Researcher: The target is a DUF3888 domain-containing protein from Planococcaceae.

Target sequence: MRKIIFIFCMLLLPTDAHGILPKGTKENLLEDATKTNATERITRELLIEEAFLRSMSGEISNSIKDYYGEIWLYFLPRITKVTKNEAEDNFDVTVQVVTYQRAIMPPYGLETVTFRIPGYKVLNFQHKEIKEGDLPEDEFNLDVK

Starting minibinder: QRRRRRRRLIERLEELEEELIELQEAEEAARRRGGGGAAVRALRRKFRRAYNRLIDFKDSLLQ

Predicted structure:
């Protein structure tokens, strides 16, 4: 399944899972409602992440260009960390992307960028080369067999 | 038929990617001219829309 999101759903079970009561019909109904609410919350959080990352495409792209000195494209953006800075009333958001030059073909870069929000100042940029075996090829292969 | 479909998909991907490259080049050029923030912001909005089209296209290929 292409959706990496499914893996996160399994790993990020909400705290409400402790409220599930697997006993009796009444308790089963409560469990079903709890499970439904948890699923809706996870879905909403994933959509919010996607919407946020799409809104930042210019800032992400500019940070990558500043690193490489030339235009590189990216895909598979994800938020890996969010920190609220209480004293400054702002947020530090860390984004990770896979970069490429054209047609989603190697060489690939793995870029980890921390932005301060509001303002989108780049606080940190880390680059790693992605070895060919480290990417799931079926997610990036456009060959239709 | 399968090779023809793949070729068309790659061509479309490259068209969407070229649009993003052109918009980023235009934004850089606007910054160098000392243009007002409005021109730069408009180009960034266009980039965001073009990026969304590329992502939607890539998602459609995962069927």
């Amino acid at each position: 399944m292409r959706k990496i999101i499914f893996i996160f759903c399994m790993l990020l079970l909400p705290t409400d899972a402790h409220g599930i009561l697997p006993k009796g019909t009444k308790e089963n109904l409560l469990e079903d409602a709890t499970k439904t609410n948890a699923t809706e919350r996870i879905t909403r959080e994933l959509l919010i992440e996607e919407a946020f990352l799409r809104s930042m495409s210019g800032e992400i792209s500019n940070s990558i260009k500043d690193y490489y000195g030339e235009i590189w494209l990216y895909f598979l953006p994800r938020i890996t960390k969010v920190t609220k800075n209480e004293a400054e009333d702002n947020f530090d958001v860390t984004v990770q992307v896979v970069t490429y030059q054209r047609a989603i073909m190697p060489p690939y870069g793995l870029e980890t960028v921390t932005f301060r929000i509001p303002g989108y100042k780049v606080l940190n940029f880390q680059h790693k080369e992605i070895k060919e075996g480290d990417l799931p090829e079926d997610e990036f292969n456009l060959d239709v067999k | 038929q399968r090779r023809r479909r793949r070729r068309r998909l790659i061509e479309r991907l490259e068209e969407l990617e070229e649009e993003l490259i052109e918009l980023q080049e235009a934004e850089e050029a606007a910054r160098r001219r000392g243009g007002g923030g409005a021109a730069v912001r408009a180009l960034r909005r266009k980039f965001r829309r073009a990026y969304n089209r590329l992502i939607d296209f890539k998602d459609s290929l995962l069927q």

Modeller: All structures and binding changes here are computed predictions, not measurements.

Researcher: The first trial is K58I, where the binder's Lys58, on helix 2, rests against the target's Ile104. Is the variant predicted to bind more strongly or more weakly than the start?

Modeller: More strongly, so it becomes the current lead. Ile58 keeps that contact and adds the target's Phe75. A nonpolar side chain probably suits these greasy neighbours better than a charged one.

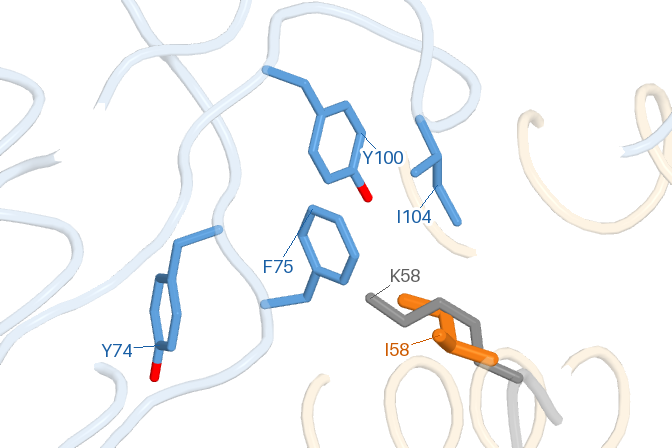
K58I, with the old side chain gray, the new one orange, and target residues including Phe75 and Ile104 blue. Here and below, any dashes link polar atoms that lie close in one sampled model; the description keeps to bonds found in a majority of the models.

Researcher: On helix 1, the binder's Ile21 touches the target's Ile71. Would I21V make predicted binding worse or better?

Modeller: Neither, so Ile21 stays. Valine reaches the same partner, suggesting that isoleucine's extra carbon contributes little.

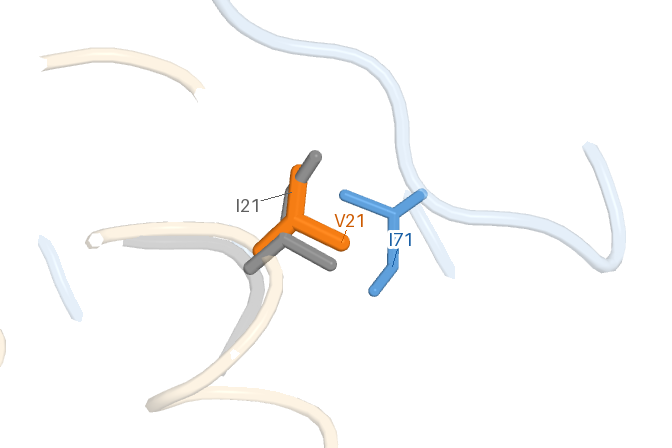
I21V beside the target's Ile71.

Researcher: The binder's Asn52, on helix 2, lies against the target's Arg54. Tell me whether N52E is expected to gain or lose affinity.

Modeller: It loses predicted affinity and is dropped. Glutamate still touches the arginine but forms no salt bridge, despite the opposite charges. The contacts don't explain the loss.

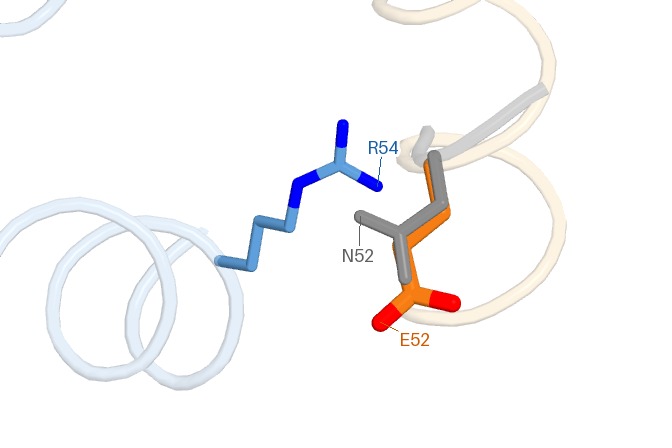
N52E beside the target's Arg54.

Researcher: Back at the binder's Ile21, against the target's Ile71, is I21L a stronger or weaker binder in the model?

Modeller: Weaker, so it isn't kept. Leucine retains that contact and adds the target's Arg102. Isoleucine and valine both branch next to the backbone, so perhaps that shape fits better here.

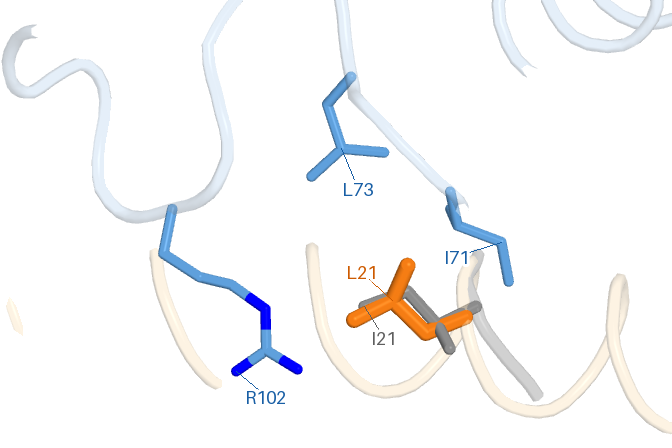
I21L with the target's Ile71, Leu73 and Arg102.

Researcher: Asp59, on the binder's helix 2, just grazes the target's Arg54. Would D59N make modelled binding worse or better?

Modeller: Better, and it joins the current lead. Asn59 grazes the same arginine, so that contact offers no explanation. In the starting design, the aspartate sits near the target's Glu50, so removing its charge may ease repulsion.

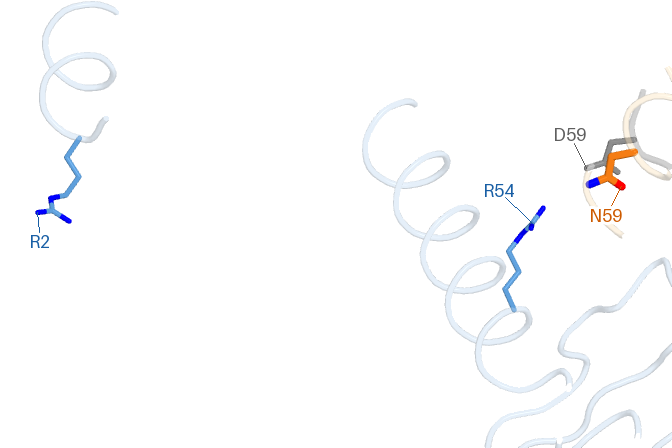
D59N with the target's Arg2 and Arg54.

Researcher: The binder's Ile55, also on helix 2, contacts the target's Arg54 and Phe75. Does I55Q gain or lose predicted affinity?

Modeller: Neither, and the current lead stands. Gln55 touches the target's Phe75 and hydrogen-bonds to its Tyr74 backbone. However, the binder's Tyr51 loses its bond to that backbone, and Asn52 its bond to the target's Arg54, so the changes may cancel.

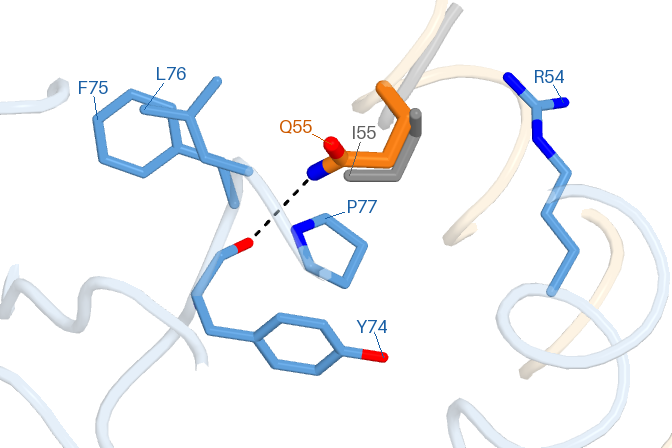
I55Q with the target's Arg54, Tyr74 and Phe75.

Researcher: The binder's Asn52 touches the target's Arg54 and now hydrogen-bonds to it through both side chain and backbone. Is N52S predicted to bind more strongly or more weakly?

Modeller: More strongly, and it carries forward. Ser52 keeps only the backbone bond, so the gain is hard to trace to contacts. Given the result with glutamate, this position may favor a small side chain.

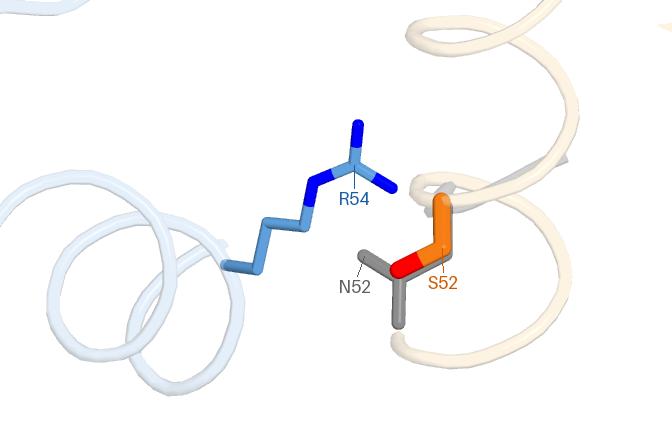
N52S beside the target's Arg54.

Researcher: On the binder, Ile10 in helix 1 has no consistent partner, while Phe47 in helix 2 covers the target's Ser57, Gly58 and Ser61. Would I10M with F47L make predicted binding worse or better?

Modeller: Better, and both are kept. Met10 brushes the target's Ala103 and Val144, while Leu47 only skims the phenylalanine's former partners. Methionine's reach or less bulk against the target's helix could help, but neither edit is tested alone.

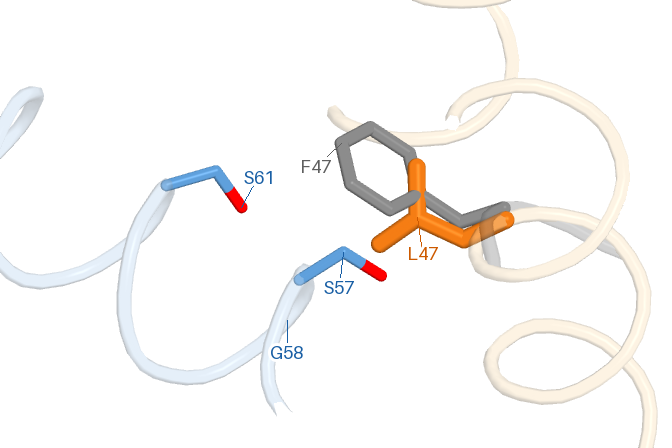
F47L with the target's Ser57, Gly58 and Ser61.

Researcher: Next come L13I, L23M and L47Y together. On the binder's helix 1, Leu13 contacts the target's Ala103 and Ile104, and Leu23 has no lasting contact; its Leu47 skims that same target helix. Does the variant gain or lose computed affinity?

Modeller: It loses, and none is kept. Ile13 touches only the target's Ile104, and Met23 finds no steady partner. Tyr47 hydrogen-bonds to the target's Ser61, but the binder's Tyr51 and Ser52 lose hydrogen bonds. The ring may shift helix 2, though the edits' effects can't be separated.

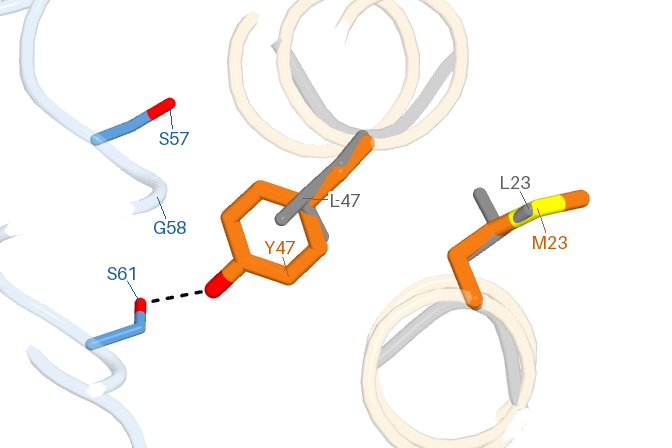
L47Y and L23M, with the target's Ser57, Gly58 and Ser61.

Researcher: Glu28, on the binder's helix 1, forms a salt bridge with the target's Lys65. Is E28I predicted to be stronger or weaker than the current lead?

Modeller: About on par, so Glu28 stays. Isoleucine rests against the lysine, and the binder's Gln24 and Arg31 gain hydrogen bonds to the target. Perhaps these compensate, or the salt bridge is worth little.

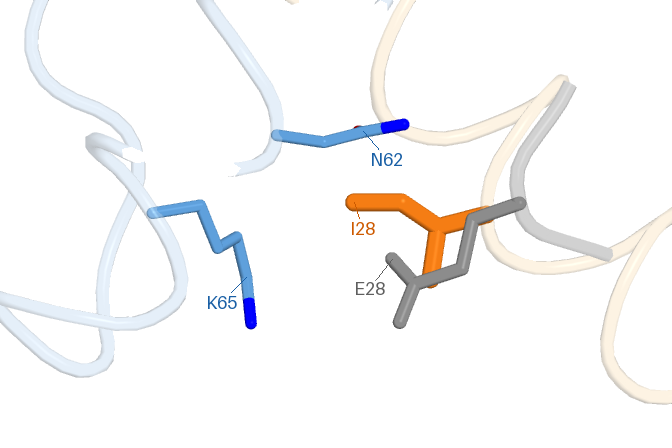
E28I with the target's Asn62 and Lys65.

Researcher: Glu17, on the binder's helix 1, nestles among the target's Leu73, Tyr100 and Arg102, hydrogen-bonding to that tyrosine and to the target's Ala103 backbone. Would E17V make modelled binding worse or better?

Modeller: Far worse, and it is discarded. The variant can't be placed reliably on the target. Valine is short and its side chain can't make either hydrogen bond, which likely removes an anchor.

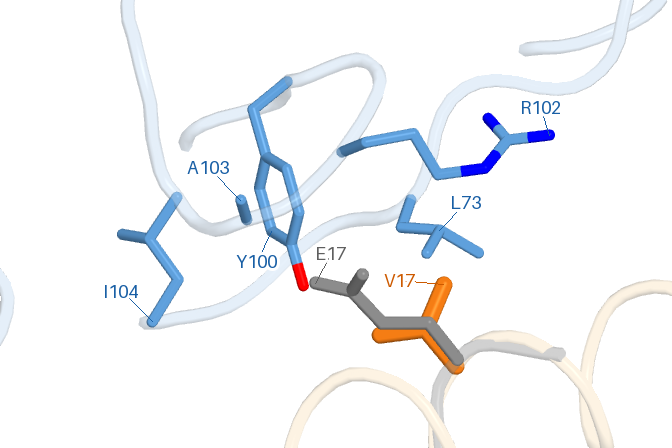
E17V laid onto the earlier design's pose, with the target's Leu73, Tyr100, Arg102 and Ala103.

Researcher: The binder's Ile55 now leans on the target's Pro77. Tell me whether I55W gains or loses predicted affinity.

Modeller: It loses a great deal and is set aside. Trp55 contacts the target's Arg54, Tyr74, Phe75 and Pro77, and hydrogen-bonds to that tyrosine's backbone. Yet the binder's Tyr51 and Ser52 lose hydrogen bonds, suggesting that the large ring disturbs its neighbours.

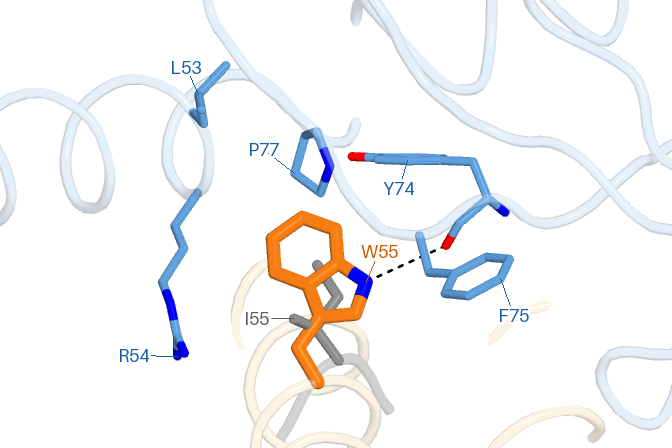
I55W with the target's Arg54, Tyr74, Phe75 and Pro77.

Researcher: Consider L20F, I21L and L61I together. The binder's Leu20 touches the target's Leu73, and Ile21 the target's Ile71 and Arg102. Leu61, late in helix 2, grazes the target's Ile104, Leu142 and Val144. Is predicted binding stronger or weaker?

Modeller: Much weaker, so all are dropped. There is no dependable bound structure to inspect. I21L is unfavorable alone in an earlier design, and phenylalanine might add crowding, but the cause is uncertain.

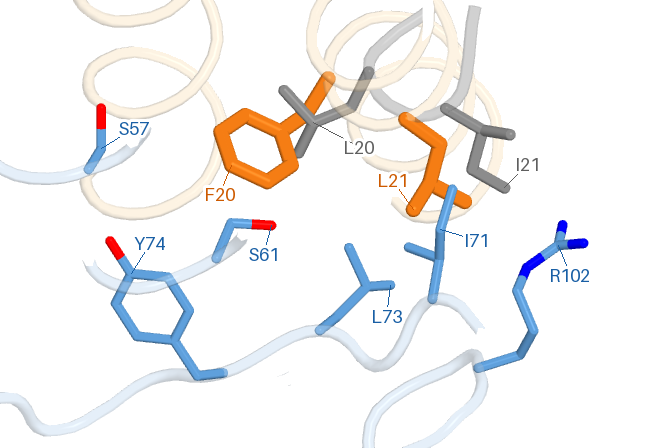
I21L and L20F with the target's Ile71, Leu73 and Arg102.

Researcher: Early in helix 1, the binder's Arg6 touches the target's Lys145, while its Ile21 still meets the target's Ile71 and Arg102. Would R6S with I21V make expected binding worse or better?

Modeller: Neither, so the current lead remains. Ser6 touches the target's Asp143, and Val21 keeps the target's Ile71. Both positions appear to tolerate these smaller residues.

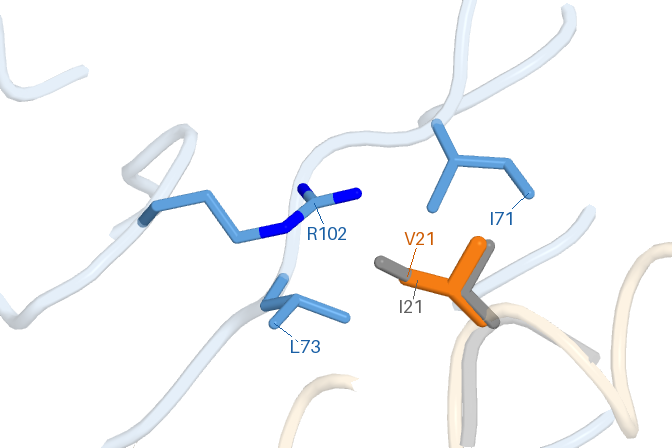
I21V with the target's Ile71, Leu73 and Arg102.

Researcher: E17L replaces the binder's glutamate bonded to the target's Tyr100 and Ala103. With it comes L54V, at a helix 2 leucine lightly touching the target's Tyr74 and Tyr100. Does the pair gain or lose modelled affinity?

Modeller: It loses heavily and isn't kept. No trustworthy arrangement emerges. L54V may contribute, but the resemblance to E17V suggests the missing glutamate matters.

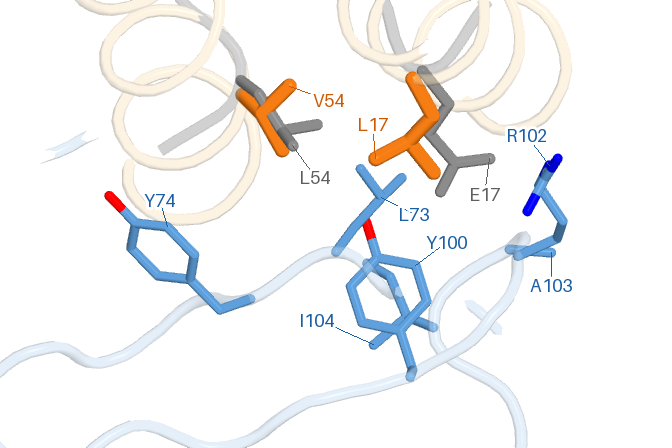
E17L and L54V laid onto the earlier design's pose, with the target's Tyr74, Tyr100 and Ala103.

Researcher: Now take Y51N, I55Q and S60A, all on the binder's helix 2. Tyr51 contacts the target's Ser57 and Tyr74, hydrogen-bonding to the latter's backbone. Ile55 meets the target's Pro77, and Ser60 has no regular partner. Is the variant predicted to be stronger or weaker?

Modeller: Stronger, and it becomes the current lead. Asn51 keeps the target's Ser57, Gln55 takes over the backbone bond, and Ala60 makes no steady contact. I55Q alone is neutral in the earlier trial, so glutamine may help once the binder's Tyr51 no longer competes for that backbone. Still, no single edit can be credited.

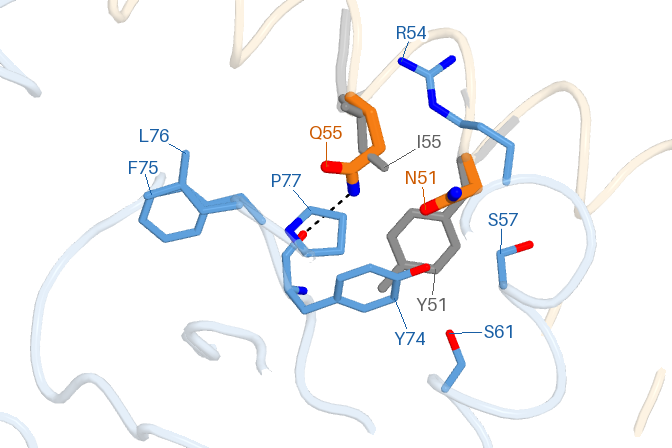
Y51N and I55Q with the target's Ser57, Tyr74 and Pro77.

Researcher: The binder's Glu17 still hydrogen-bonds to the target's Tyr100 and Ala103. Would E17W make predicted binding worse or better?

Modeller: Far worse, so glutamate stays. The model again settles on no reliable placement. Tryptophan probably can't fit or replace the carboxylate as a hydrogen-bond acceptor.

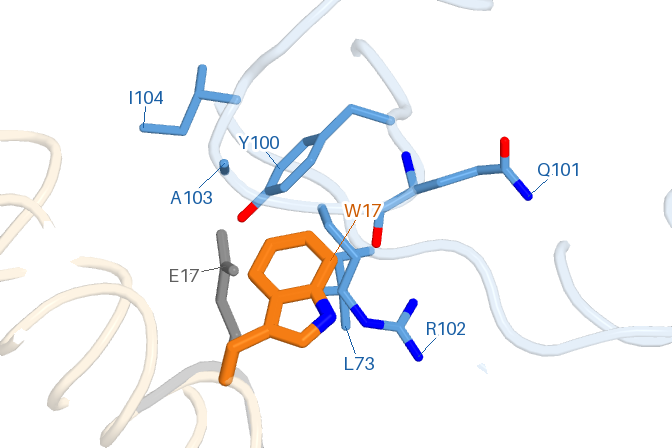
E17W laid onto the earlier design's pose, with the target's Leu73, Tyr100, Arg102 and Ala103.

Researcher: On helix 1, the binder's Leu13 contacts the target's Ala103 and Ile104, and its Gln24 meets the target's Ile71. Does L13W with Q24S gain or lose computed affinity?

Modeller: It loses substantially, and neither is kept. Trp13 retains only the target's Ile104, while Ser24 merely brushes the target's Lys65 and Ile71. The binder's Met10, Glu25 and Leu62 also lose contacts. Excess bulk at one position, too little reach at the other, or both could be responsible.

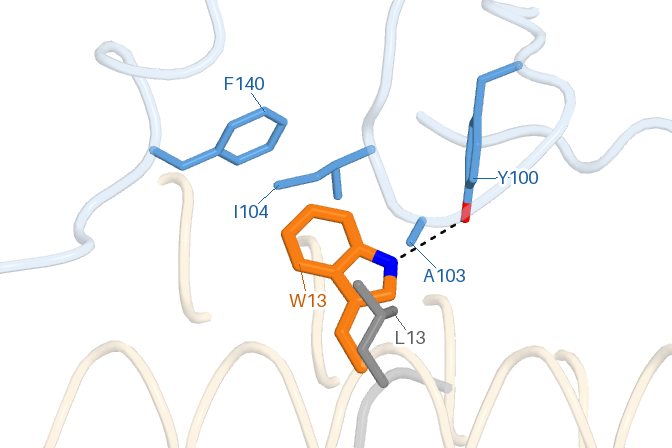
L13W with the target's Ala103, Ile104 and Phe140.

Researcher: The binder's Gln55 hydrogen-bonds to the target's Tyr74 backbone. Is Q55F a stronger or weaker binder in the model?

Modeller: Weaker, so Gln55 stays. Phenylalanine touches the target's Arg54, Tyr74, Phe75 and Pro77 but gives up the hydrogen bond, and the binder's Leu62 loses the target's Phe75 and Leu76. As with tryptophan, an aromatic ring here seems to cost contacts elsewhere.

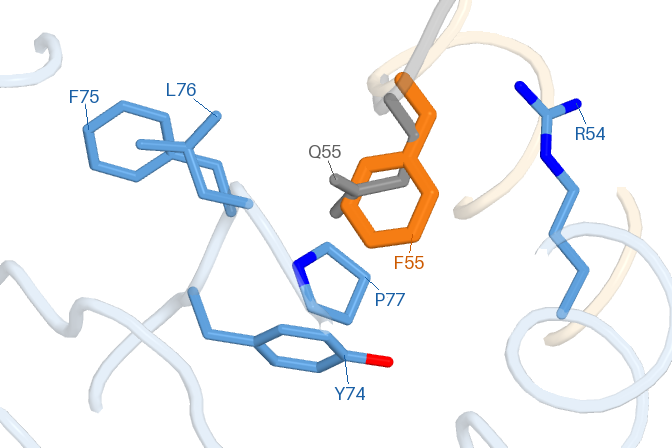
Q55F with the target's Arg54, Tyr74, Phe75 and Pro77.

Researcher: Which design comes out best overall?

Modeller: The one carrying I10M, F47L, Y51N, N52S, I55Q, K58I, D59N and S60A. It is predicted to bind far better than the start, and its interface is modelled with confidence.

Final sequence: QRRRRRRRLMERLEELEEELIELQEAEEAARRRGGGGAAVRALRRKLRRANSRLQDFINALLQ

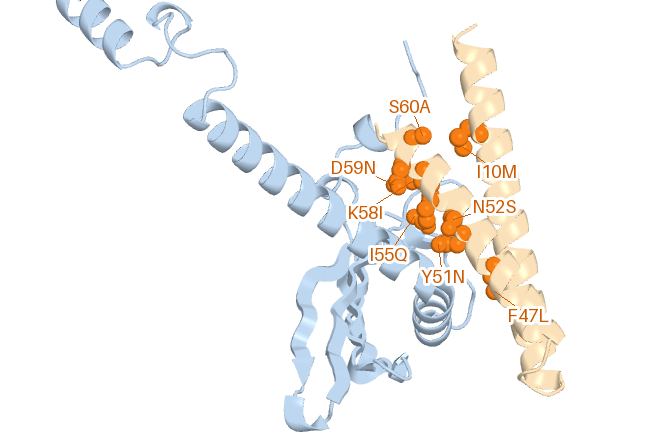
The final complex, with the target pale blue, the binder pale orange, and side chains that differ from the start as orange spheres.

Researcher: What does this target want from a binder?

Modeller: Above all, the predictions favor glutamate at binder position 17, hydrogen-bonded to the target's Tyr100 and Ala103 backbone. They favor nonpolar cover for the target's Phe75, Ala103 and Ile104, through isoleucine at binder position 58 and probably leucine at 13, although that leucine is only changed alongside other edits.

Along the binder's helix 2, they prefer a small serine at 52 beside the target's Arg54, and neutral asparagine over aspartate at 59. Glutamine at 55, reaching the target's Tyr74 backbone, is favored in combination with asparagine at 51 and alanine at 60. Methionine at 10 and leucine at 47 are likewise supported only together.

Binder positions 6 and 28 look tolerant, and 21 accepts isoleucine or valine. The predictions argue against hydrophobic replacements at 17, leucine at 21, glutamate at 52 and aromatic rings at 55, even where the new side chain touches more of the target.